The target is a HypC/HybG/HupF family hydrogenase formation chaperone from the DPANN group.

Target sequence: MCFAIPGKVVEINNEDVTVDYQIEKRKVKNFLQLKIGDYVIVQGGFVIKKIPEKEALEALELITEN

Starting nanobody, numbered sequentially along the chain: QVQLQESGGGLVQAGGSLRVSCAASGRTSGIEITAWFRQAPGKEREFLAAMDSSGSTYYGDSVRGRFTISRDYAKNSVDLQLDGLRPEDTAVYYCAALVRLSPYPGGSSRSYWGQGTQVTVSS

Predicted complex (target, then binder):
């Protein structure tokens, strides 16, 4: 099963959101109700879900420890 | 302006199949992504599948292998084939589209949602 990298929403302009992955930022499309600071999973150039901050930080710790 | 209309929902026994369709009308040439979601009572809206303008498909983990997204060019619709249905698949199924507002690359997009179609799976 592929491991999805969470990113943090840092800018919202209608359905265009900027997601921060620390080493880079990506502009992606969004169907969901988001706010600045939300953590999201992106696939195919769009947000597929919002995840709780605790879950996102745990996932990010696993990635950075490798 | 884009209007989306879902159809094909209904009552089906567990193990059965349904095909839900998302017909788009209006200024459909700007559609970048068409996606299917569902929402059961008391739960958040869940991503199921999407198809972009290049024909690439994307699936949520919970439905991978059971649901298939496809395009029907004759009906100008994006369909979701629901196989191996279970009672926990009972939900309102929603279609959504992201539509480019500008003909220029990098332009803004806007989301449009259908009203939903009920799928009920009995045991």
């Amino acid at each position: 099963m592929c491991f999805a990298i969470p990113g943090k929403v840092v800018e919202i302009n209608n359905e265009d959101v900027t997601v921060d992955y620390q080493i880079e930022k990506r502009k992606v499309k969004n169907f969901l109700q988001l706010k600045i600071g939300d953590y999201v999973i992106v696939q195919g150039g769009f947000v597929i879900k919002k995840i709780p901050e605790k879950e996102a930080l745990e996932a990010l710790e696993l990635i950075t420890e490798n | 302006q884009v209007q989306l209309q879902e159809s094909g929902g209904g009552l089906v026994q567990a193990g059965g199949s349904l095909r839900v369709s998302c017909a788009a009308s209006g200024r459909t040439s700007g559609i970048e992504i068409t996606a299917w979601f569902r929402q059961a009572p008391g739960k958040e809206r869940e991503f199921l599948a999407a198809m972009d303008s290049s024909g690439s498909t994307y699936y949520g983990d919970s439905v991978r292998g059971r649901f298939t997204i496809s395009r029907d060019y004759a009906k100008n619709s994006v369909d979701l084939q629901l196989d191996g249905l279970r009672p926990e698949d009972t939900a309102v199924y929603y279609c959504a589209a992201l539509v480019r507002l500008s003909p220029y690359p990098g332009g803004s997009s806007r989301s449009y949602w259908g009203q939903g179609t009920q799928v009920t799976v009995s045991s």

All structures and binding outcomes here are predictions from modeling, not measurements.

Q: The starting nanobody is the reference, and its Asp52 in CDR2 has no steady contact with the target. What does the swap D52Y do?

A: Predicted binding is essentially unchanged, so the reference stays. Tyr52 hydrogen-bonds to the backbone of target Gly44 and rests against Gly44 and Phe46. Binder Ser109 stops packing on target Lys29, which may offset that addition.

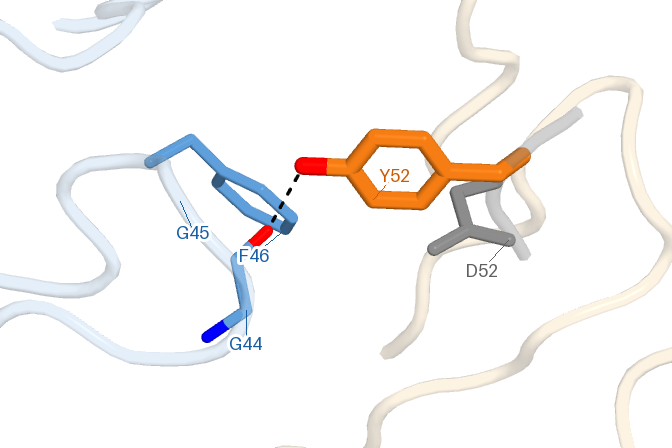
D52Y beside target Gly44, Gly45 and Phe46, with the old side chain gray, the new one orange and target residues blue. Throughout, dashed lines are the polar contacts of just the one model drawn; only those that persist from model to model count as bonds in the text.

Q: Binder Glu32 grazes target Lys29, Ala96 lies against target Phe31, and Ser111 packs and hydrogen-bonds with target Glu15. What follows from E32S, A96V and S111G together?

A: Predicted binding stays about level, and the swaps are dropped. Val96 still meets Phe31, Ser32 has no lasting contact, and Gly111 keeps only a backbone bond to Glu15. Binder Ser109 releases Lys29, while binder Glu44 gains a salt bridge with target Lys50, so gains and losses may cancel.

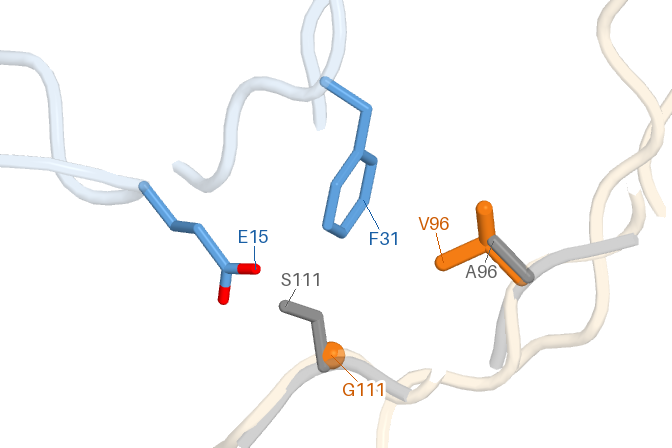
S111G and A96V with target Glu15 and Phe31.

Q: Binder Ile33 in CDR1 touches target Phe31 and Phe46, Ser108 brushes target Asp16, and Asp52 and Pro105 have no steady partners. How do I33L, D52Y, P105R and S108T fare?

A: Predicted binding is improved, and this design becomes the reference. Leu33 keeps both phenylalanines, Tyr52 packs on Phe46 and bonds to the backbone of target Gly44, and Arg105 and Thr108 make no steady contact. Leucine and tyrosine may fit the aromatic patch well together, but D52Y alone was neutral and no single swap can be credited.

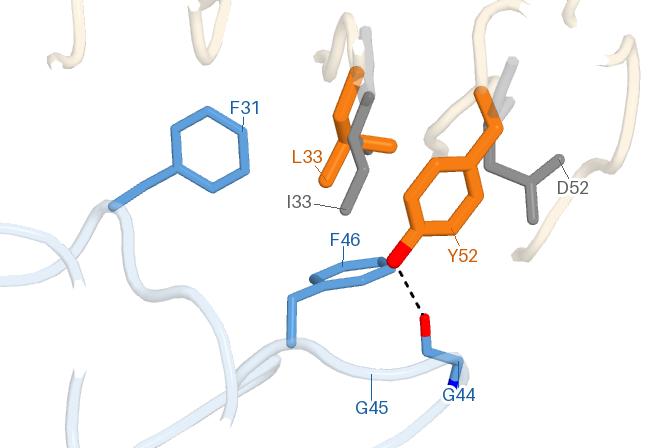
I33L and D52Y with target Phe31, Gly44, Gly45 and Phe46.

Q: Binder Tyr58 in CDR2 rests on target Gly44 and Phe46. What happens when Y58F removes its hydroxyl?

A: The swap is predicted to weaken binding and is set aside. Phe58 touches target Gln43 and Gly44 but leaves Phe46. Losing that ring-to-ring contact is a plausible cause in this design.

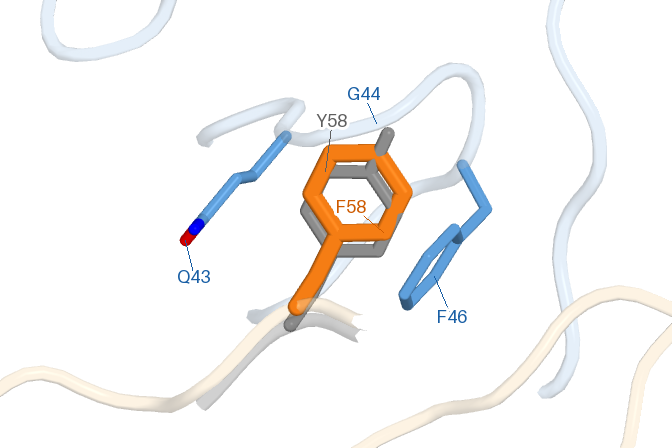
Y58F with target Gln43, Gly44 and Phe46.

Q: Binder Leu33 contacts target Phe31 and Phe46. How does L33Y, which brings in another ring, compare?

A: It gives a large predicted loss, and Leu33 stays. The model finds no reliable bound arrangement, so new contacts cannot be read. A rigid, bulkier side chain probably crowds a space that suits leucine or isoleucine.

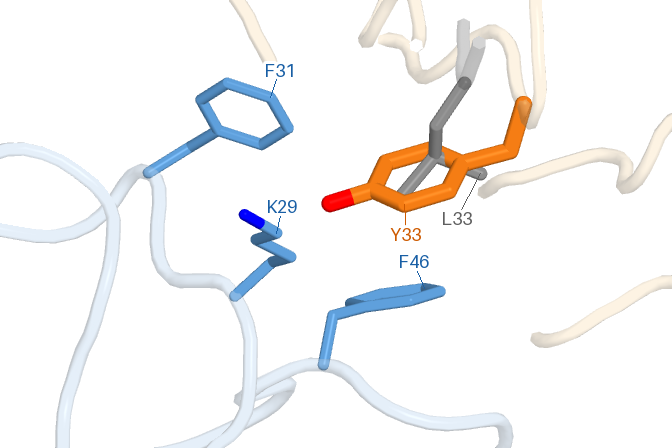
L33Y with target Lys29, Phe31 and Phe46.

Q: Binder Tyr52 engages target Gly44 and Phe46. In CDR3, Leu98 touches target Glu15, Lys29 and Phe31, the Gly107 backbone bonds to Lys29, and Thr108 has no steady partner. What comes of Y52L, L98V, G107K and T108K?

A: By the model, this design is far less likely to bind, and the reference stands. With no trustworthy complex, the cause is uncertain. Smaller side chains at 52 and 98 may leave gaps, and the added lysines may repel Lys29.

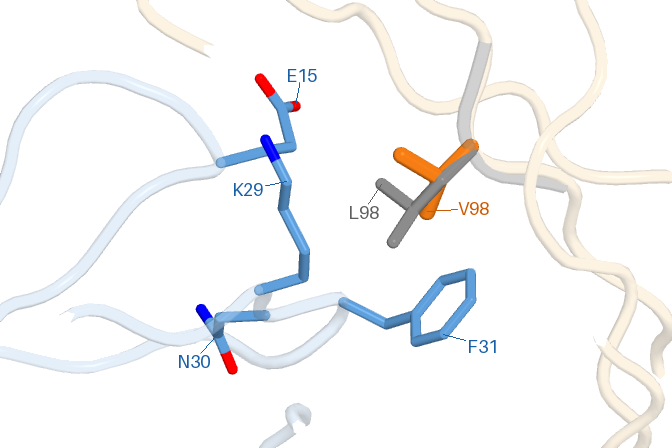
L98V with target Glu15, Lys29, Asn30 and Phe31.

Q: Binder Tyr59 in CDR2 only skims target Gln43. What is the effect of Y59Q?

A: Predicted binding is sharply reduced, so Tyr59 is kept. The model cannot place the nanobody with confidence, and so faint a contact does not explain that. The ring may instead support the nanobody's own structure around CDR2.

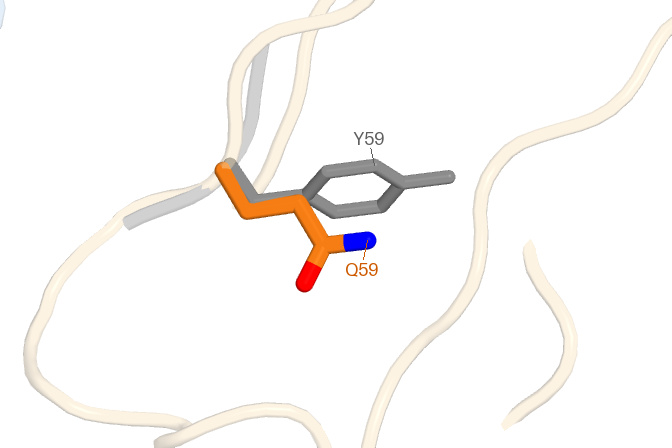
Close-up of Y59Q, with no target residue near enough to draw.

Q: Binder Ala96, at the base of CDR3, sits against target Phe31. What does A96F make of that contact?

A: It is expected to hurt badly and is discarded. No dependable complex emerges. Valine was tolerated here alongside other swaps, so the site probably has a little spare room, though too little for a ring.

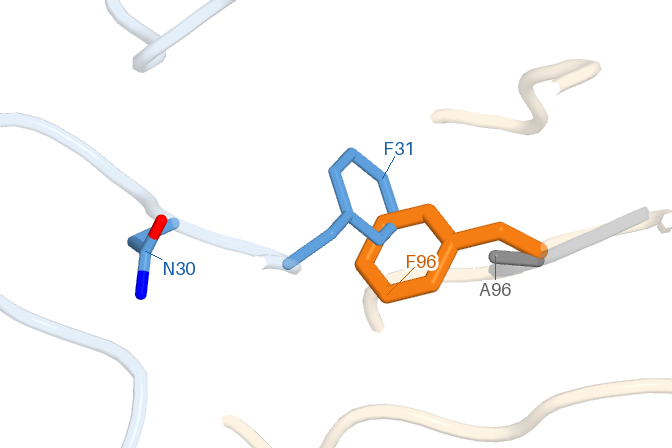
A96F with target Asn30 and Phe31.

Q: Binder Tyr59 lies just within reach of target Gln43. How does the small, polar replacement Y59S fare?

A: The result is a large predicted loss, with no credible placement, and the reference is retained. Serine and glutamine both fare poorly here, which suggests that the tyrosine ring matters for reasons its target contacts do not show.

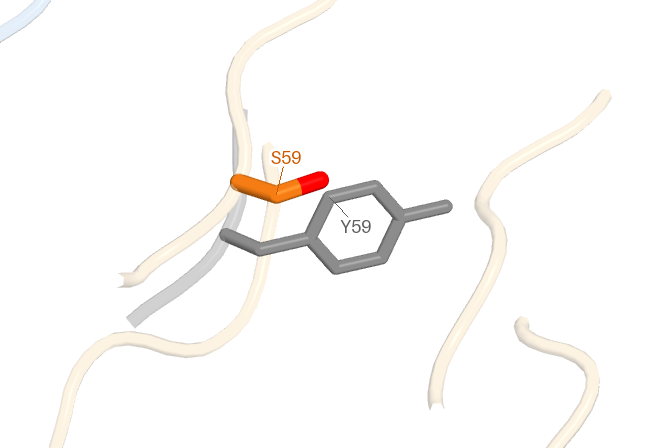
Close-up of Y59S, with no target residue near enough to draw.

Q: Binder Tyr58 covers target Gly44 and Phe46, Ala96 meets target Phe31, and Ser109 hydrogen-bonds to target Lys29. What do Y58H, A96I and S109R do together?

A: They are predicted to weaken binding greatly, and none is kept. The nanobody shifts: His58 packs only on target Gln43, Arg109 scarcely reaches Lys29, and although Ile96 retains Phe31, binder Ala35 loses it. Binder Ser111 also loses its backbone bond to target Glu15. New salt bridges from binder Glu44 and Asp61 to target Lys50 and Lys49, respectively, apparently cannot repay the disturbed packing.

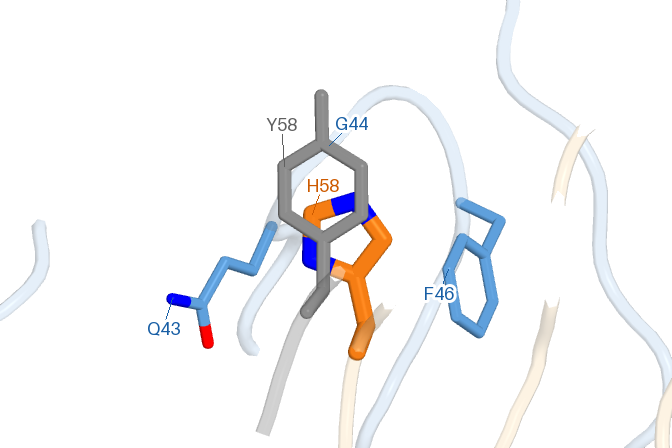
Y58H with target Gln43, Gly44 and Phe46.

Q: Binder Leu33 contacts target Phe31 and Phe46, Tyr58 contacts target Gly44 and Phe46, and Tyr59 grazes target Gln43. What about L33F, Y58Q and Y59S?

A: Predicted binding is greatly reduced, and the reference holds. The complex is too uncertain to inspect. Y59S had a similar effect alone and could account for this one, so little is learned about the other two swaps.

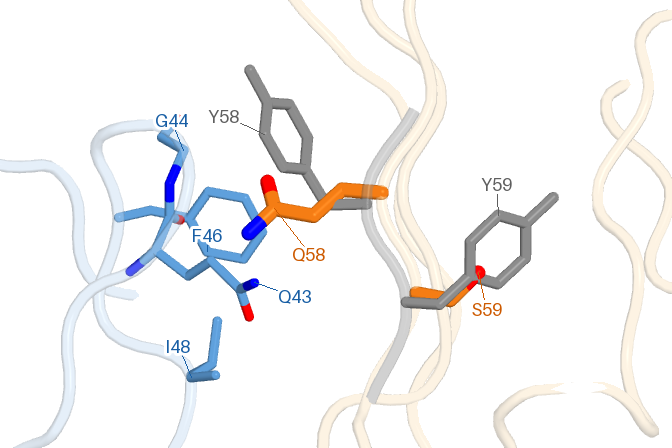
Y58Q and Y59S with target Gln43, Gly44, Phe46 and Ile48.

Q: Binder Leu33 and Tyr58 both touch target Phe46, with Leu33 also on Phe31 and Tyr58 on Gly44. Binder Gly107 and Ser109 hydrogen-bond to target Lys29. How do L33M, Y58W, G107K and S109N compare?

A: The model makes this design much less likely to bind, and it is dropped. It has no convincing bound position. Tryptophan may be too bulky, or lysine may suit the loop beside Lys29 poorly, but the swaps cannot be separated.

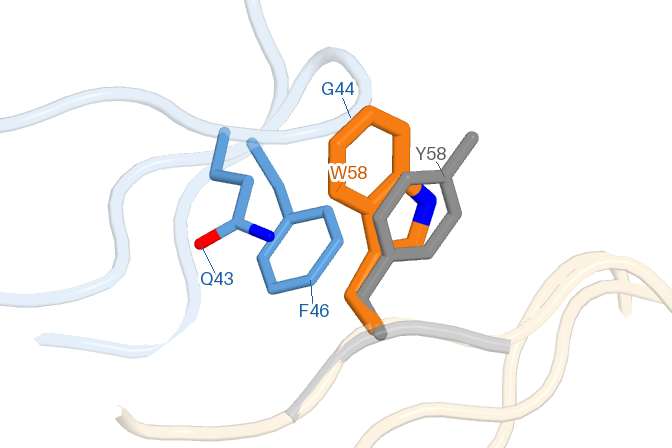
Y58W with target Gln43, Gly44 and Phe46.

Q: Binder Tyr52 packs on target Phe46 and bonds to the backbone of target Gly44. What does Y52Q change?

A: It is expected to hurt, so Tyr52 remains. Gln52 preserves the hydrogen bond but loses Phe46. Binder Asp61 gains a salt bridge to target Lys49 and binder Ser111 reaches target Phe31, yet neither seems to replace the ring's packing.

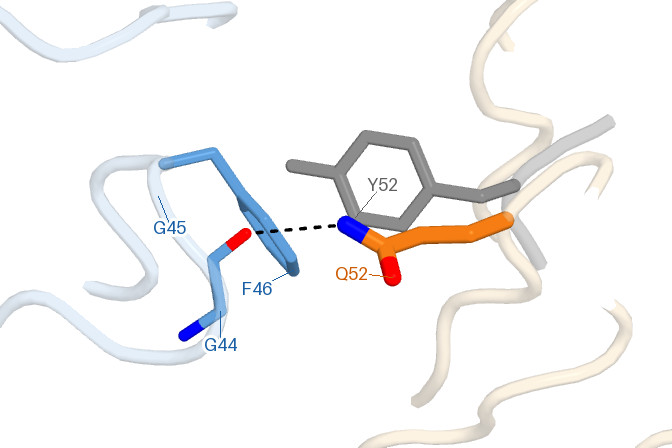
Y52Q with target Gly44, Gly45 and Phe46.

Q: Binder Leu98 lies against target Glu15, Lys29 and Phe31. What happens with L98H?

A: There is a predicted gain, and this design becomes the reference. His98 keeps all three contacts and adds a hydrogen bond to target Asp16. Binder Glu32 now forms a salt bridge with Lys29 and binder Leu33 packs on it, although binder Ser111 loses its backbone bond to Glu15. A polar ring probably suits this border between aromatic and charged surface.

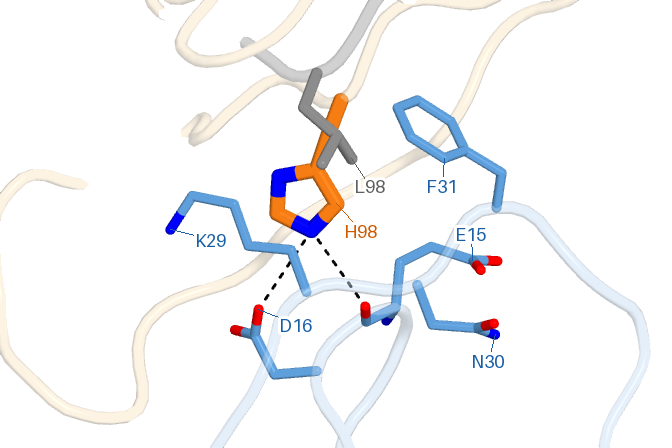
L98H with target Glu15, Asp16, Lys29, Asn30 and Phe31.

Q: Binder Leu33 now touches target Lys29, Phe31 and Phe46. What does L33R do there?

A: Predicted binding is steeply reduced, and leucine stays. The model settles on no clear complex. Arginine would probably force a long, charged side chain into a snug hydrophobic site, next to the like charge of Lys29.

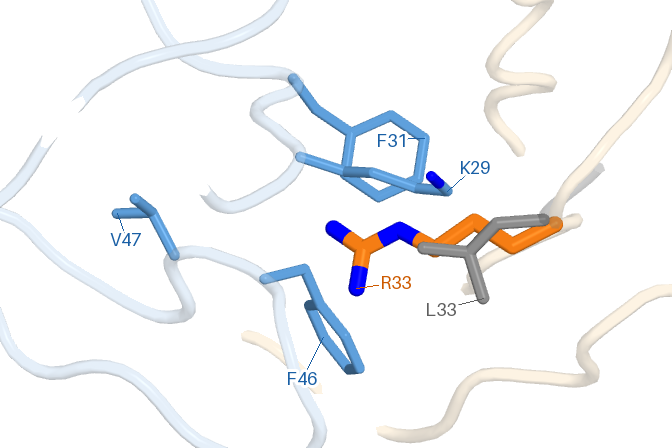
L33R with target Lys29, Phe31, Phe46 and Val47.

Q: Binder Gly106 in CDR3 has no steady contact with the target. What is the outcome of G106W?

A: The swap is predicted to strengthen binding and joins the reference. Trp106 spreads over target Glu11, Asn13, Asp16, Val17 and Lys27. The backbone of binder Gly107 now bonds to target Asn14 and Asp16, and that of binder Thr108 to Asp16, while His98 gives up its Asp16 bond. The broad ring likely anchors the loop on previously unused surface.

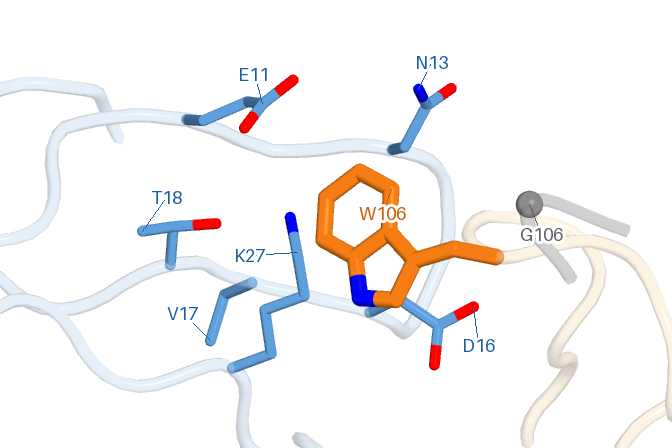
G106W with target Glu11, Asn13, Asp16, Val17, Thr18 and Lys27.

Q: Binder Tyr52 now packs on target Lys29, Gly44 and Phe46 and still bonds to the Gly44 backbone. How does Y52T fare?

A: It brings a large predicted loss and is not kept. Thr52 has no steady contact, and binder Tyr59 loses a backbone bond to target Gln43, which binder Tyr58 now touches. Threonine seems too short for either the packing or the hydrogen bond, whereas glutamine, with its milder loss, kept the bond.

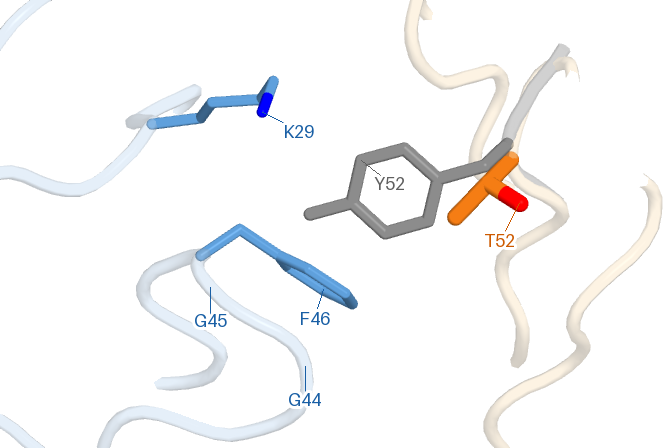
Y52T with target Lys29, Gly44, Gly45 and Phe46.

Q: Binder Tyr58 rests on target Gly44 and Phe46, Ser102 has no steady partner, and the Thr108 backbone bonds to target Asp16. What do Y58F, S102D and T108S give?

A: Predicted binding is improved, making this the new reference. Ser108 keeps the backbone bond, and Asp102 makes no steady contact. Phe58 holds both Gly44 and Phe46 this time, which may be why it is tolerated here despite its earlier predicted loss. The contacts do not explain the gain or single out a swap.

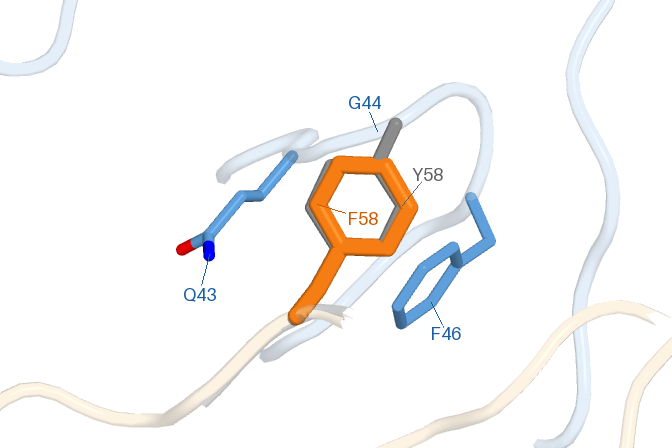
Y58F with target Gln43, Gly44 and Phe46.

That design is the best overall, with a confidently modeled interface and far better predicted binding than the start. It carries I33L, D52Y, Y58F, L98H, S102D, P105R and G106W, with position 108 back to serine.

Final sequence: QVQLQESGGGLVQAGGSLRVSCAASGRTSGIELTAWFRQAPGKEREFLAAMYSSGSTFYGDSVRGRFTISRDYAKNSVDLQLDGLRPEDTAVYYCAAHVRLDPYRWGSSRSYWGQGTQVTVSS

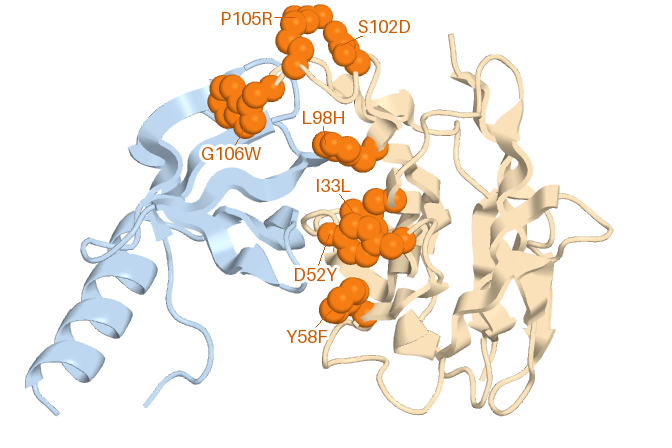
The final complex, with the target pale blue, the binder pale orange and side chains that differ from the start as orange spheres.

The predictions favor a close hydrophobic fit around target Phe31 and Phe46. Binder Leu33 touches both, Ala35, Phe37, Ala96 and Trp113 surround Phe31, and Phe47 and Ala50 meet Phe46. Position 33 is best served by a medium aliphatic side chain and 96 by a small one. Tyrosine at 52 offers both packing on Phe46 and a bond to the target Gly44 backbone, while 58 takes tyrosine or phenylalanine provided the ring stays on Phe46. Binder Tyr59 is worth keeping despite its light contact.

On the neighboring polar surface, the predictions favor histidine at binder position 98 and tryptophan at 106. Binder residues 107 to 109 supply backbone hydrogen bonds to target Asn14, Glu15 and Asp16, and salt bridges join binder Glu32 to target Lys29 and binder Arg100 to Asp16.

The model disfavors tyrosine or arginine at 33, phenylalanine at 96, and glutamine or short polar side chains in place of Tyr52 or Tyr59. Added positive charge at 107 to 109 also calls for caution, although it was only tried alongside other swaps.